The binder covered a mostly helical face of a FliG C-terminal domain-containing protein from an unclassified Candidatus Margulisiibacteriota bacterium. Aromatic and aliphatic side chains lay across this surface, interrupted by a glycine-containing loop and bordered by charged residues. The binder was a 63-residue miniprotein with two helices at the interface. All structures and effects on binding described here came from computation, and none was measured.

Target sequence: MNENYFYFITKKNIQKFVFLLDKELAKNPGRDLELLTIVIGCLPGELAVDVLEHYPMEMQAEIMVGLVNYQQFEAEEVKRVVELFSENIKCVLGGEEFTKKVFERLDNDEKIAITSSISKSYSECSQKISHLVILFDDLFDMEAKDFNMVFSGIDANILAPAMVNMPDDKKKKVLASVSEGMGMMINEFIELRGDSIGKHEIEQAQKYIIDYSATFEAKGLIRIK

Starting binder: NEEIRRIRILLRFKRREFDRVIRKLKRALRRGDEERAEKAFFHAVVLAEVIDTLEEALRRALS

Modelled complex:
Amino acid sequence: MNENYFYFITKKNIQKFVFLLDKELAKNPGRDLELLTIVIGCLPGELAVDVLEHYPMEMQAEIMVGLVNYQQFEAEEVKRVVELFSENIKCVLGGEEFTKKVFERLDNDEKIAITSSISKSYSECSQKISHLVILFDDLFDMEAKDFNMVFSGIDANILAPAMVNMPDDKKKKVLASVSEGMGMMINEFIELRGDSIGKHEIEQAQKYIIDYSATFEAKGLIRIK
Amino acid sequence: NEEIRRIRILLRFKRREFDRVIRKLKRALRRGDEERAEKAFFHAVVLAEVIDTLEEALRRALS
């Protein structure tokens, strides 16, 4: 007897299925083990193992105890569980907020690399994906008033490290937006510390400036893209 | 109370998975392995949403 209730689950969509499953577990935490036991008990063995691997060992053990004590699942209960997932499996993508959270874990070179890769593979999504990531160079394409608003509010101890490897035309643009005294401090820092500062310090300073500018954009005060 | 315990255990596990997948993403990017990088990227996005959902469920259970 072949009762493949979860016929739409494959090795290719396991991660999407686990995402939907986790959301249902969070909605109904009192029924989490019951739901998991039905899913694992009704999946083909190889897929069941792949799903189990996404759960802590303690939960895997509890599911296996449930399966050992298993009485036959009622077909109506299994069908209700299947219906929770069958429509939604086709379109599981993380939201814009969570895409940004992943970008926040990457440095600038990594953001460029993954954005380029996705744009080639998913050309329909390229504008949406590029819209979700703010690169340091994007700040230089802002209107002059927006650029000046952001850069005039940043301390020399952040601006100076951020500028060390910057092209001369961009350095001039930043220096034009700050006071003469601040410009002198920045130039002194670059002369004295420029050769000794590490890539990670530069990237952290640039990340700070990106995050700072994002707060102005969130308030509607500037437009970065 | 078993509800809260399981949410905490699952949340800790998913946070560890997220960090692991970010490391896989960074490794794939360094190697120029675009297919693995894209897979890890989308996996990380899904995990970020799962973590947020579980954090919300935990807040509700503790309130």
């Amino acid at each position: 007897m072949n009762e493949n209730y979860f016929y739409f689950i494959t090795k290719k969509n396991i991660q999407k299925f686990v995402f939907l499953l986790d959301k249902e577990l969070a909605k109904n935490p009192g029924r989490d083990l019951e739901l998991l036991t039905i899913v694992i008990g009704c999946l083909p063995g190889e897929l069941a193992v792949d799903v189990l691997e996404h759960y802590p060992m303690e939960m895997q053990a509890e599911i296996m105890v449930g399966l050992v004590n298993y009485q036959q699942f009622e077909a109506e209960e299994v069908k209700r569980v299947v219906e929770l997932f069958s429509e939604n499996i086709k379109c599981v993508l993380g939201g814009e907020e969570f895409t940004k959270k992943v970008f926040e874990r990457l440095d600038n070179d990594e953001k460029i690399a993954i954005t380029s890769s996705i744009s080639k593979s998913y050309s329909e999504c390229s504008q949406k994906i590029s819209h979700l990531v703010i690169l340091f160079d994007d700040l230089f394409d802002m209107e002059a008033k927006d650029f000046n608003m952001v850069f005039s509010g940043i301390d020399a101890n952040i601006l100076a490290p951020a500028m060390v490897n910057m092209p001369d035309d961009k350095k001039k643009k930043v220096l034009a937006s700050v006071s003469e005294g601040m410009g002198m401090m920045i130039n002194e820092f670059i002369e004295l510390r420029g050769d000794s500062i590490g890539k990670h310090e530069i990237e952290q300073a640039q990340k700070y400036i990106i995050d700072y500018s994002a707060t102005f954009e969130a308030k509607g005060l500037i437009r970065i893209k | 109370n078993e509800e809260i315990r399981r949410i905490r255990i699952l949340l800790r596990f998913k946070r560890r998975e997220f960090d692991r997948v970010i490391r896989k993403l960074k490794r794939a990017l360094r190697r120029g392995d675009e297919e693995r990088a894209e897979k890890a990227f989308f996996h990380a996005v899904v995990l970020a949403e799962v973590i947020d959902t579980l954090e919300e469920a935990l807040r509700r259970a503790l309130s």

The binder's first helix ran from target P29 and P56 to R105 and E110. Its second helix crossed target F19, F98, V102 and I114. Each variant was built on, and compared with, the working design, meaning the best one found up to that point.

The first variant combined L10S, F18L and V46F and was a better predicted binder. On the second helix, valine 46 had reached only target F19, whereas phenylalanine also met Q15, K16, V92 and G94. Serine 10 gave up contact with target Y55 and P56, and leucine 18 hardly reached R105. Since those two changes shed contacts, the ring filling spare room beside F19 was the likeliest source of the gain. All three were carried forward.

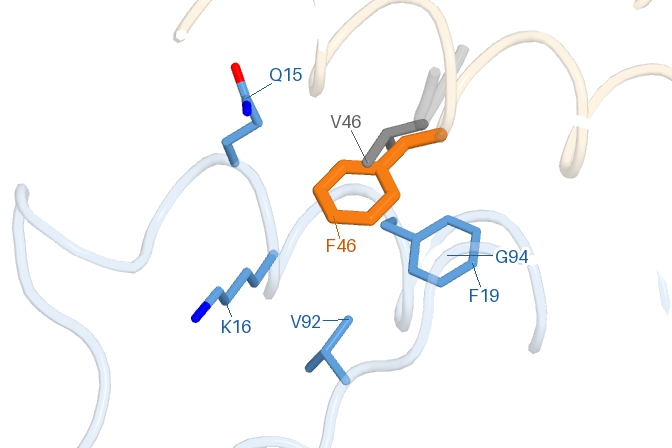
V46F with target Q15, K16, F19, V92 and G94; in the close-ups, the old side chain is gray, the new one orange and the target's residues blue. These views use one predicted model apiece and draw its polar contacts as dashes; the text goes by what most predictions agree on, which may be fewer bonds.

With E3Y, V45A and L54Q, the modelled interaction got weaker. Valine 45 had nestled among target G94, F98, T99 and V102, a patch that alanine only grazed. Glutamine 54 lost leucine's contact with target A26, while tyrosine 3 kept P29 and added D32. Reduced nonpolar contact along the second helix was a plausible cause.

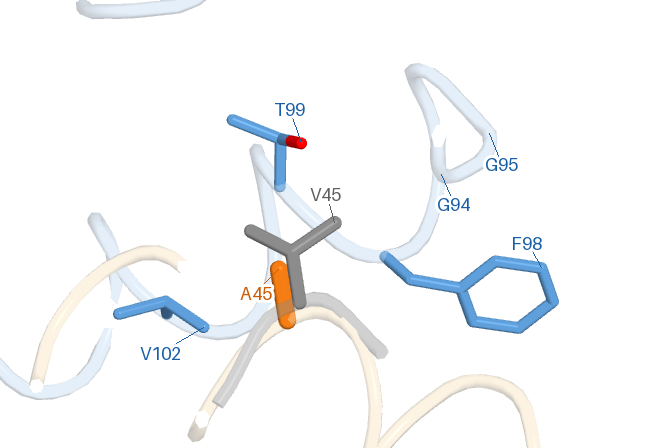
V45A with target G94, F98, T99 and V102.

L29W, F41I and D52N together brought a large predicted loss. The ring of binder F41 had spanned target T99, V102, F103, I114 and I118, but isoleucine retained only I114. Tryptophan 29 and asparagine 52 kept their predecessors' partners. The contacts thus pointed to an underfilled hydrophobic pocket at position 41, although strain from the bulky tryptophan could not be excluded.

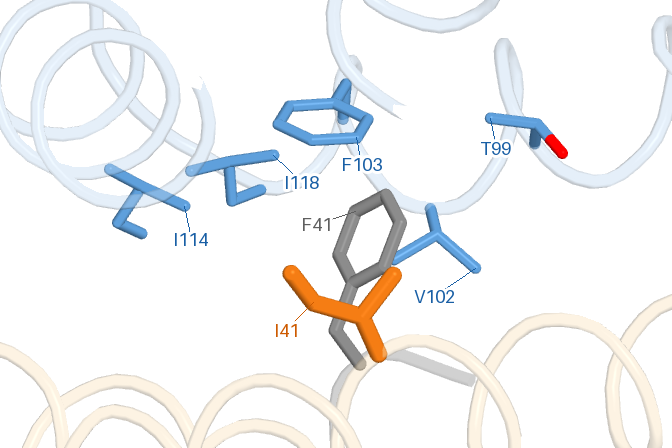
F41I with target T99, V102, F103, I114 and I118.

The variant carrying R5N, V45Y and A48Q ranked lower. Tyrosine 45 hydrogen-bonded to the backbone of target G94 and G95 but left V102, and binder F41 and F46 both lost contacts, suggesting that the large ring crowded its neighbors. Asparagine 5 dropped arginine's salt bridge to target E58. Glutamine 48 added target K101 to its contact with F98.

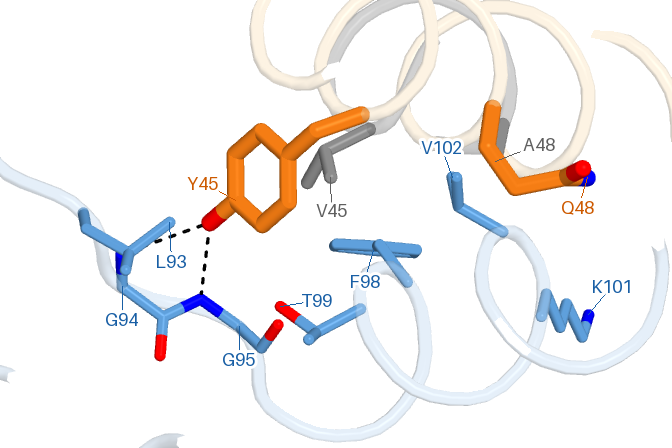
V45Y and A48Q with target L93, G94, G95, F98, T99 and K101.

Pairing E34Q with F41L was predicted to be neutral. Glutamine 34 stayed against target S117 without the salt bridge to K120, and leucine 41 retained only F103 and I114. Binder R5 and R60 gained polar contacts elsewhere, which may have compensated. The working design kept its glutamate and phenylalanine.

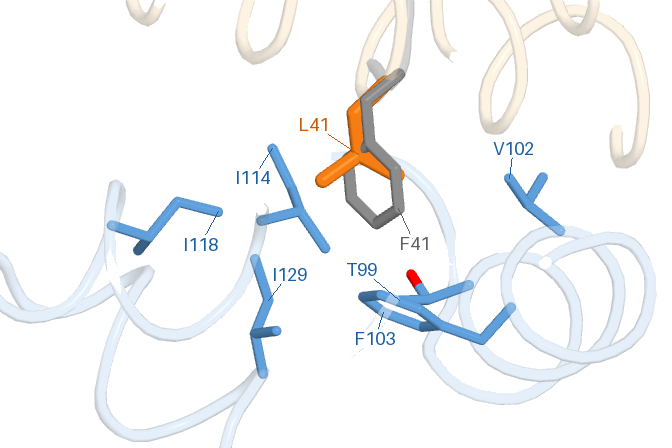
F41L with target T99, V102, F103, I114 and I118.

I9P, K39V and F41V gave a poorer predicted binder. Valine 41 reached the same two target residues as leucine had, F103 and I114, but with less bulk. Proline 9 lost isoleucine's contact with target P56 and, lacking a backbone NH, may have disturbed the first helix. Position 39 only brushed target Q15 either way.

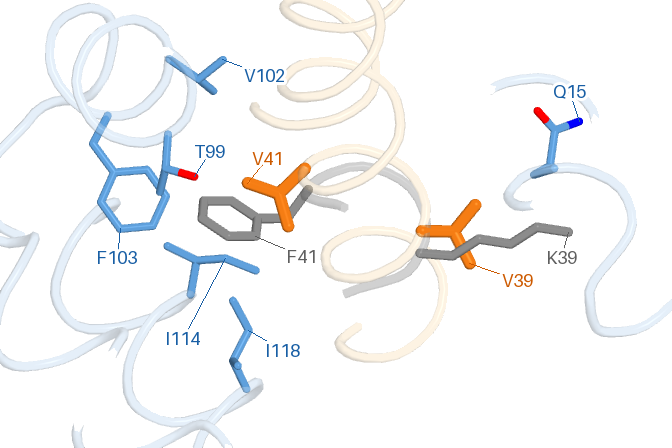
F41V and K39V with target Q15, T99, V102, F103, I114 and I118.

K26A, made alone, was predicted to be deleterious. This lysine on the first helix had lain against target L106 and formed a salt bridge with E110. Alanine scarcely reached E110, so the site appeared to need a long side chain bringing positive charge to that carboxylate.

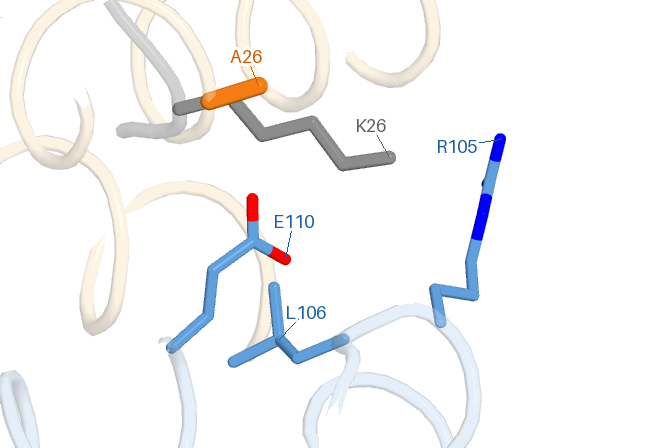
K26A with target R105, L106 and E110.

The next variant, S10L with L29M, produced a predicted gain. Restoring leucine 10 put a nonpolar side chain back against target Y55 and M59, where serine had offered almost nothing. Methionine 29 kept target E110 and I114 but gave up A113. The recovered packing at position 10 was the simpler explanation, and it hinted that the first variant had advanced despite L10S. Both changes entered the working design.

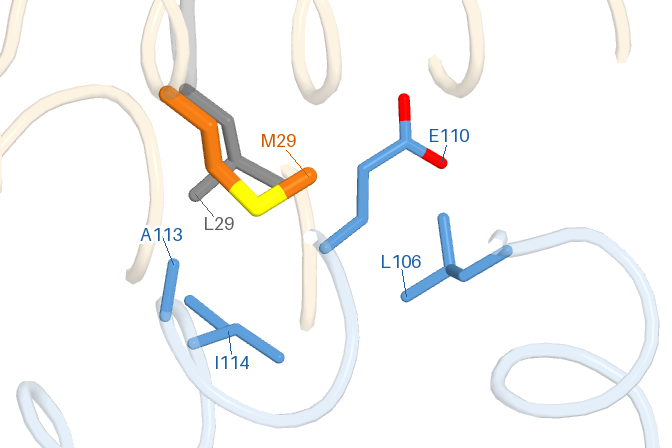
L29M with target L106, E110, A113 and I114.

K26R, E38R and A48I left predicted binding about where it was. Arginine 26 preserved the salt bridge to target E110 and a hydrogen bond to the R105 backbone. Arginine 38, despite its reversed charge, still hydrogen-bonded to target S117 and S121, as expected of hydroxyls that can both donate and accept. Isoleucine 48 added contact with target K101. None was adopted.

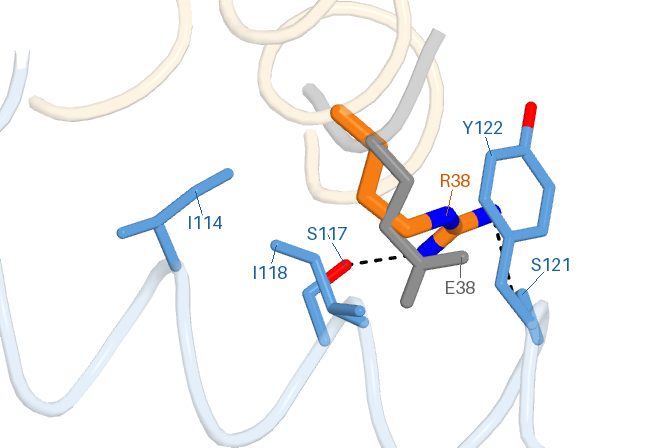
E38R with target S117, I118 and S121.

On its own, F42V was predicted to be neutral. The phenylalanine had rested on target Y122, while valine merely skimmed Q15, and binder E38 also lost touch with S117. These contacts toward the edge of the site seemed to contribute little. F42 stayed in the working design.

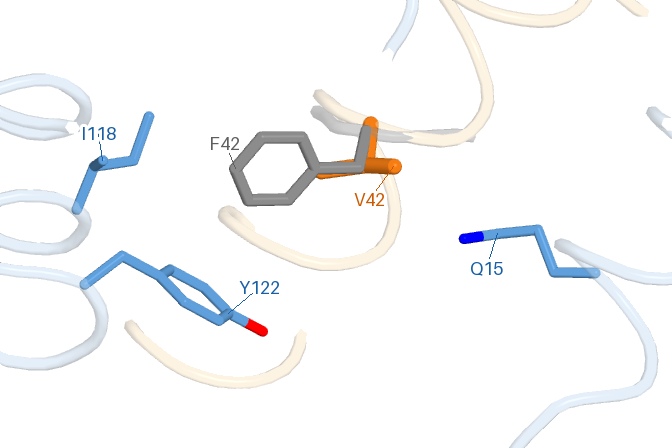
F42V with target Q15, I118 and Y122.

R6K and E17T, both on the first helix, made the modelled interaction weaker. Lysine 6 kept the salt bridges to target D32 and E62 but lost arginine's packing against D32 and L33. Threonine 17 gave up glutamate's hydrogen bond to target H54. Either loss could have been responsible, and conserving charge had not conserved every contact.

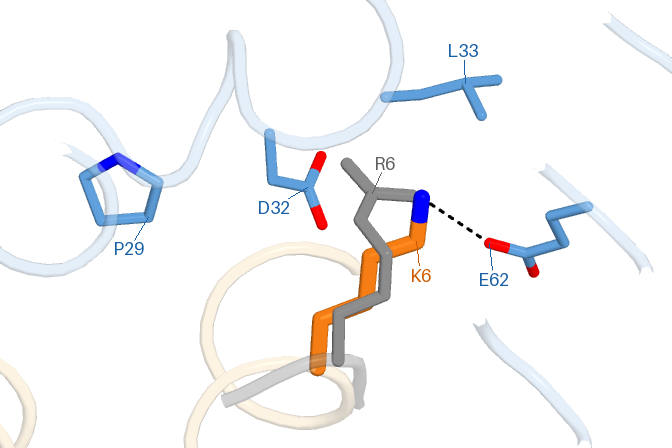
R6K with target D32, L33 and E62.

A large predicted loss followed E34N and E49R. Binder E49 had formed a salt bridge with target K23 and a hydrogen bond to the G95 backbone. Arginine still lay against F19 and F98, but made neither bond and brought positive charge near the lysine. Asparagine 34 lost the bridge to target K120. Because that bridge had also vanished in the neutral E34Q variant, position 49 was the stronger suspect.

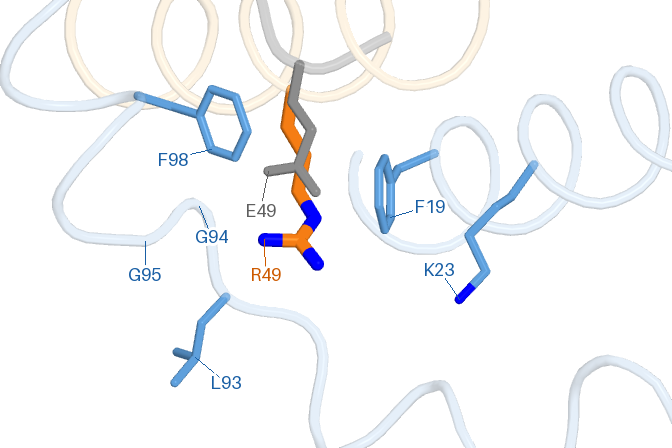
E49R with target F19, K23, G95 and F98.

Combining F41L with L54E ranked lower. Leucine 41 touched target F103, I114 and I118 but not T99 or V102. Glutamate 54 remained against target A26, placing a charge beside a methyl group. F41L had been tolerated earlier, which cast suspicion on L54E, though both the accompanying change and the working design differed.

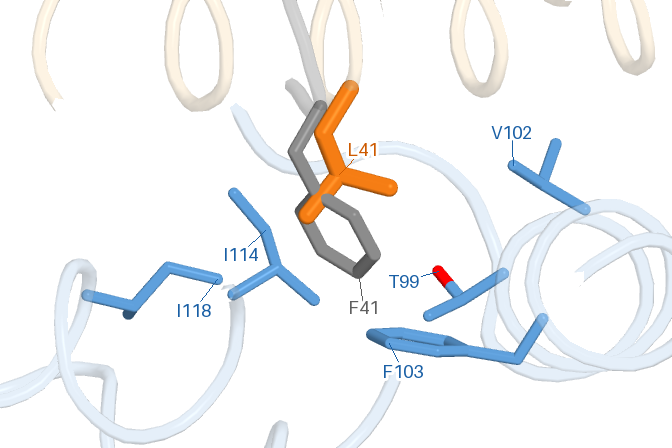
F41L with target T99, V102, F103, I114 and I118.

The variant with I22V and F46V was a far poorer predicted binder. Valine 22 touched target R105 as isoleucine had. Valine 46 retained only F19, abandoning target Q15, K16 and the loop from V92 to G94, and binder E49 lost its hydrogen bond to G95. This mirrored the first variant and strengthened the case for a large ring at position 46.

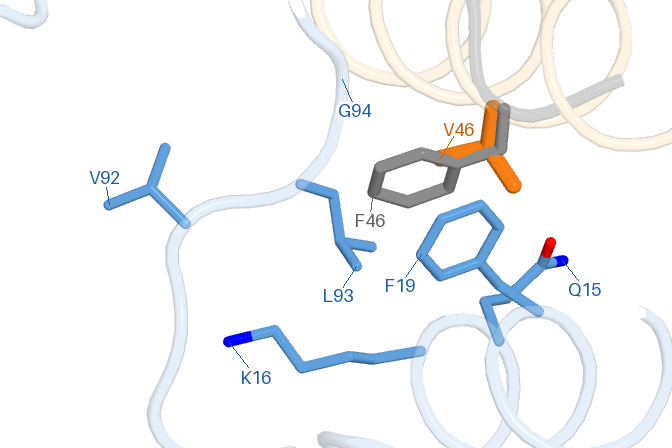
F46V with target Q15, K16, F19, V92, L93 and G94.

K14A, L18D and E38H ranked much lower. Alanine 14 lost both the salt bridge to target D22 and the hydrogen bond to the H54 backbone. Aspartate 18 gained a bridge to target R105, and histidine 38 bonded to S117 but no longer to S121. The binder also shifted, loosening contacts near its N terminus. K14 may have held the first helix in register, but the movement made blame hard to assign.

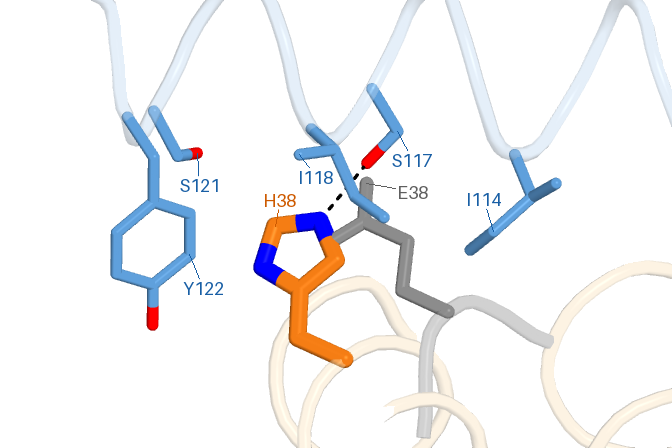
E38H with target S117, I118, S121 and Y122.

The single change A44Y was predicted to be beneficial. Alanine had touched only target V102; tyrosine kept that contact and hydrogen-bonded to R105. Binder F41 and F42 gained contacts with target L106 and L93 respectively, while binder D19 lost its bridge to R105 and binder L25 and K26 left L106. A ring with a polar tip apparently suited this boundary between nonpolar and charged surface, and Y44 joined the working design.

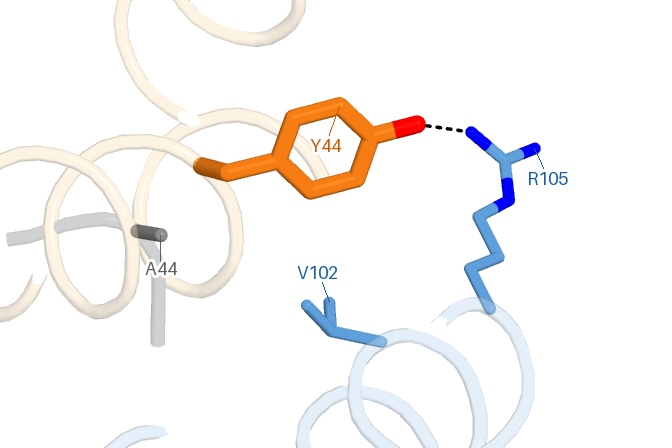
A44Y with target V102 and R105.

With V50M, the modelled interaction became much weaker. Methionine kept valine's contacts with target F19 and D22 and added K23. However, binder K14 lost its hydrogen bond to the H54 backbone, and binder T53 and L54 parted from target A26. The longer side chain probably acted as a wedge in a space that valine had already filled.

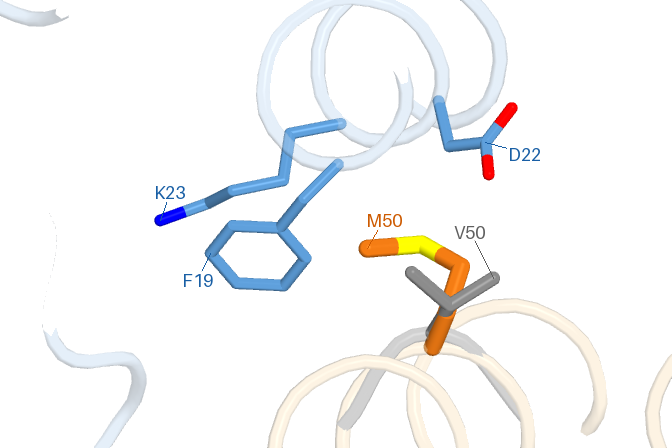
V50M with target F19, D22 and K23.

V45S caused a large predicted loss by itself. Serine retained target T99 but lost G94, F98 and V102, and binder F41 no longer met L106. A small polar group presumably left this nonpolar patch poorly covered. Together with the alanine and tyrosine variants, the result suggested a need for a hydrophobic side chain of about valine's size.

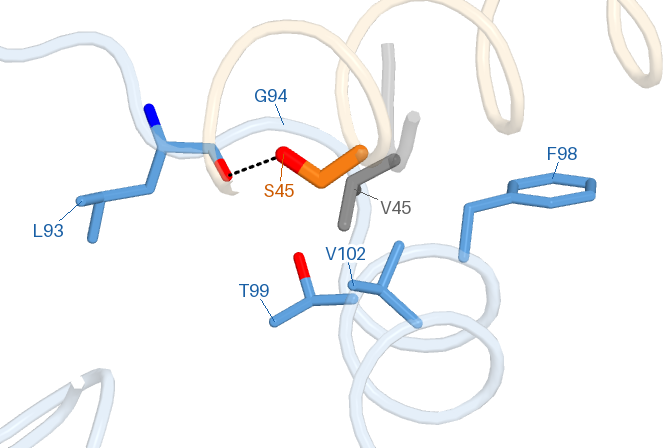
V45S with target G94, F98, T99 and V102.

The best design overall was therefore the one obtained with A44Y. It differed from the start by F18L, L29M, A44Y and V46F, ranked far higher and had a confidently predicted interface.

Final binder: NEEIRRIRILLRFKRRELDRVIRKLKRAMRRGDEERAEKAFFHYVFLAEVIDTLEEALRRALS

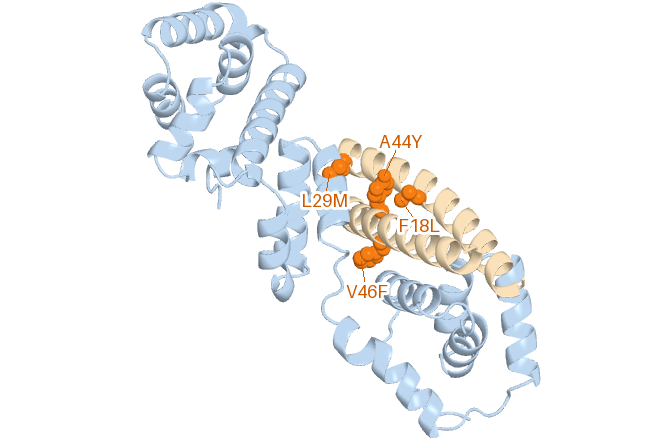
The final complex, with the target pale blue, the binder pale orange and the side chains that differ from the start as orange spheres.

For this target, the predictions favored a closely fitted hydrophobic core on the binder's second helix. They preferred a large ring at 46 beside target F19 and the V92–G94 loop, tyrosine at 44 reaching V102 and R105, and compact valines at 45, against F98 and V102, and at 50, against F19. Phenylalanine at 41 covered the pocket around target F103 and I114 most fully, with leucine tolerated in one variant.

Around that core, they favored a positive residue at 26 facing target E110. Evidence from combined changes also supported glutamate at 49 for target K23 and G95, lysine at 14 for D22 and H54, and leucines at 10 and 54 for Y55 and A26. Binder positions 34, 38 and 42 appeared more forgiving. The changes to avoid were shrinking 46, making 45 small or polar, lengthening 50 and stripping the charge from 26, and probably also a β-branched residue at 41 or a positive one at 49.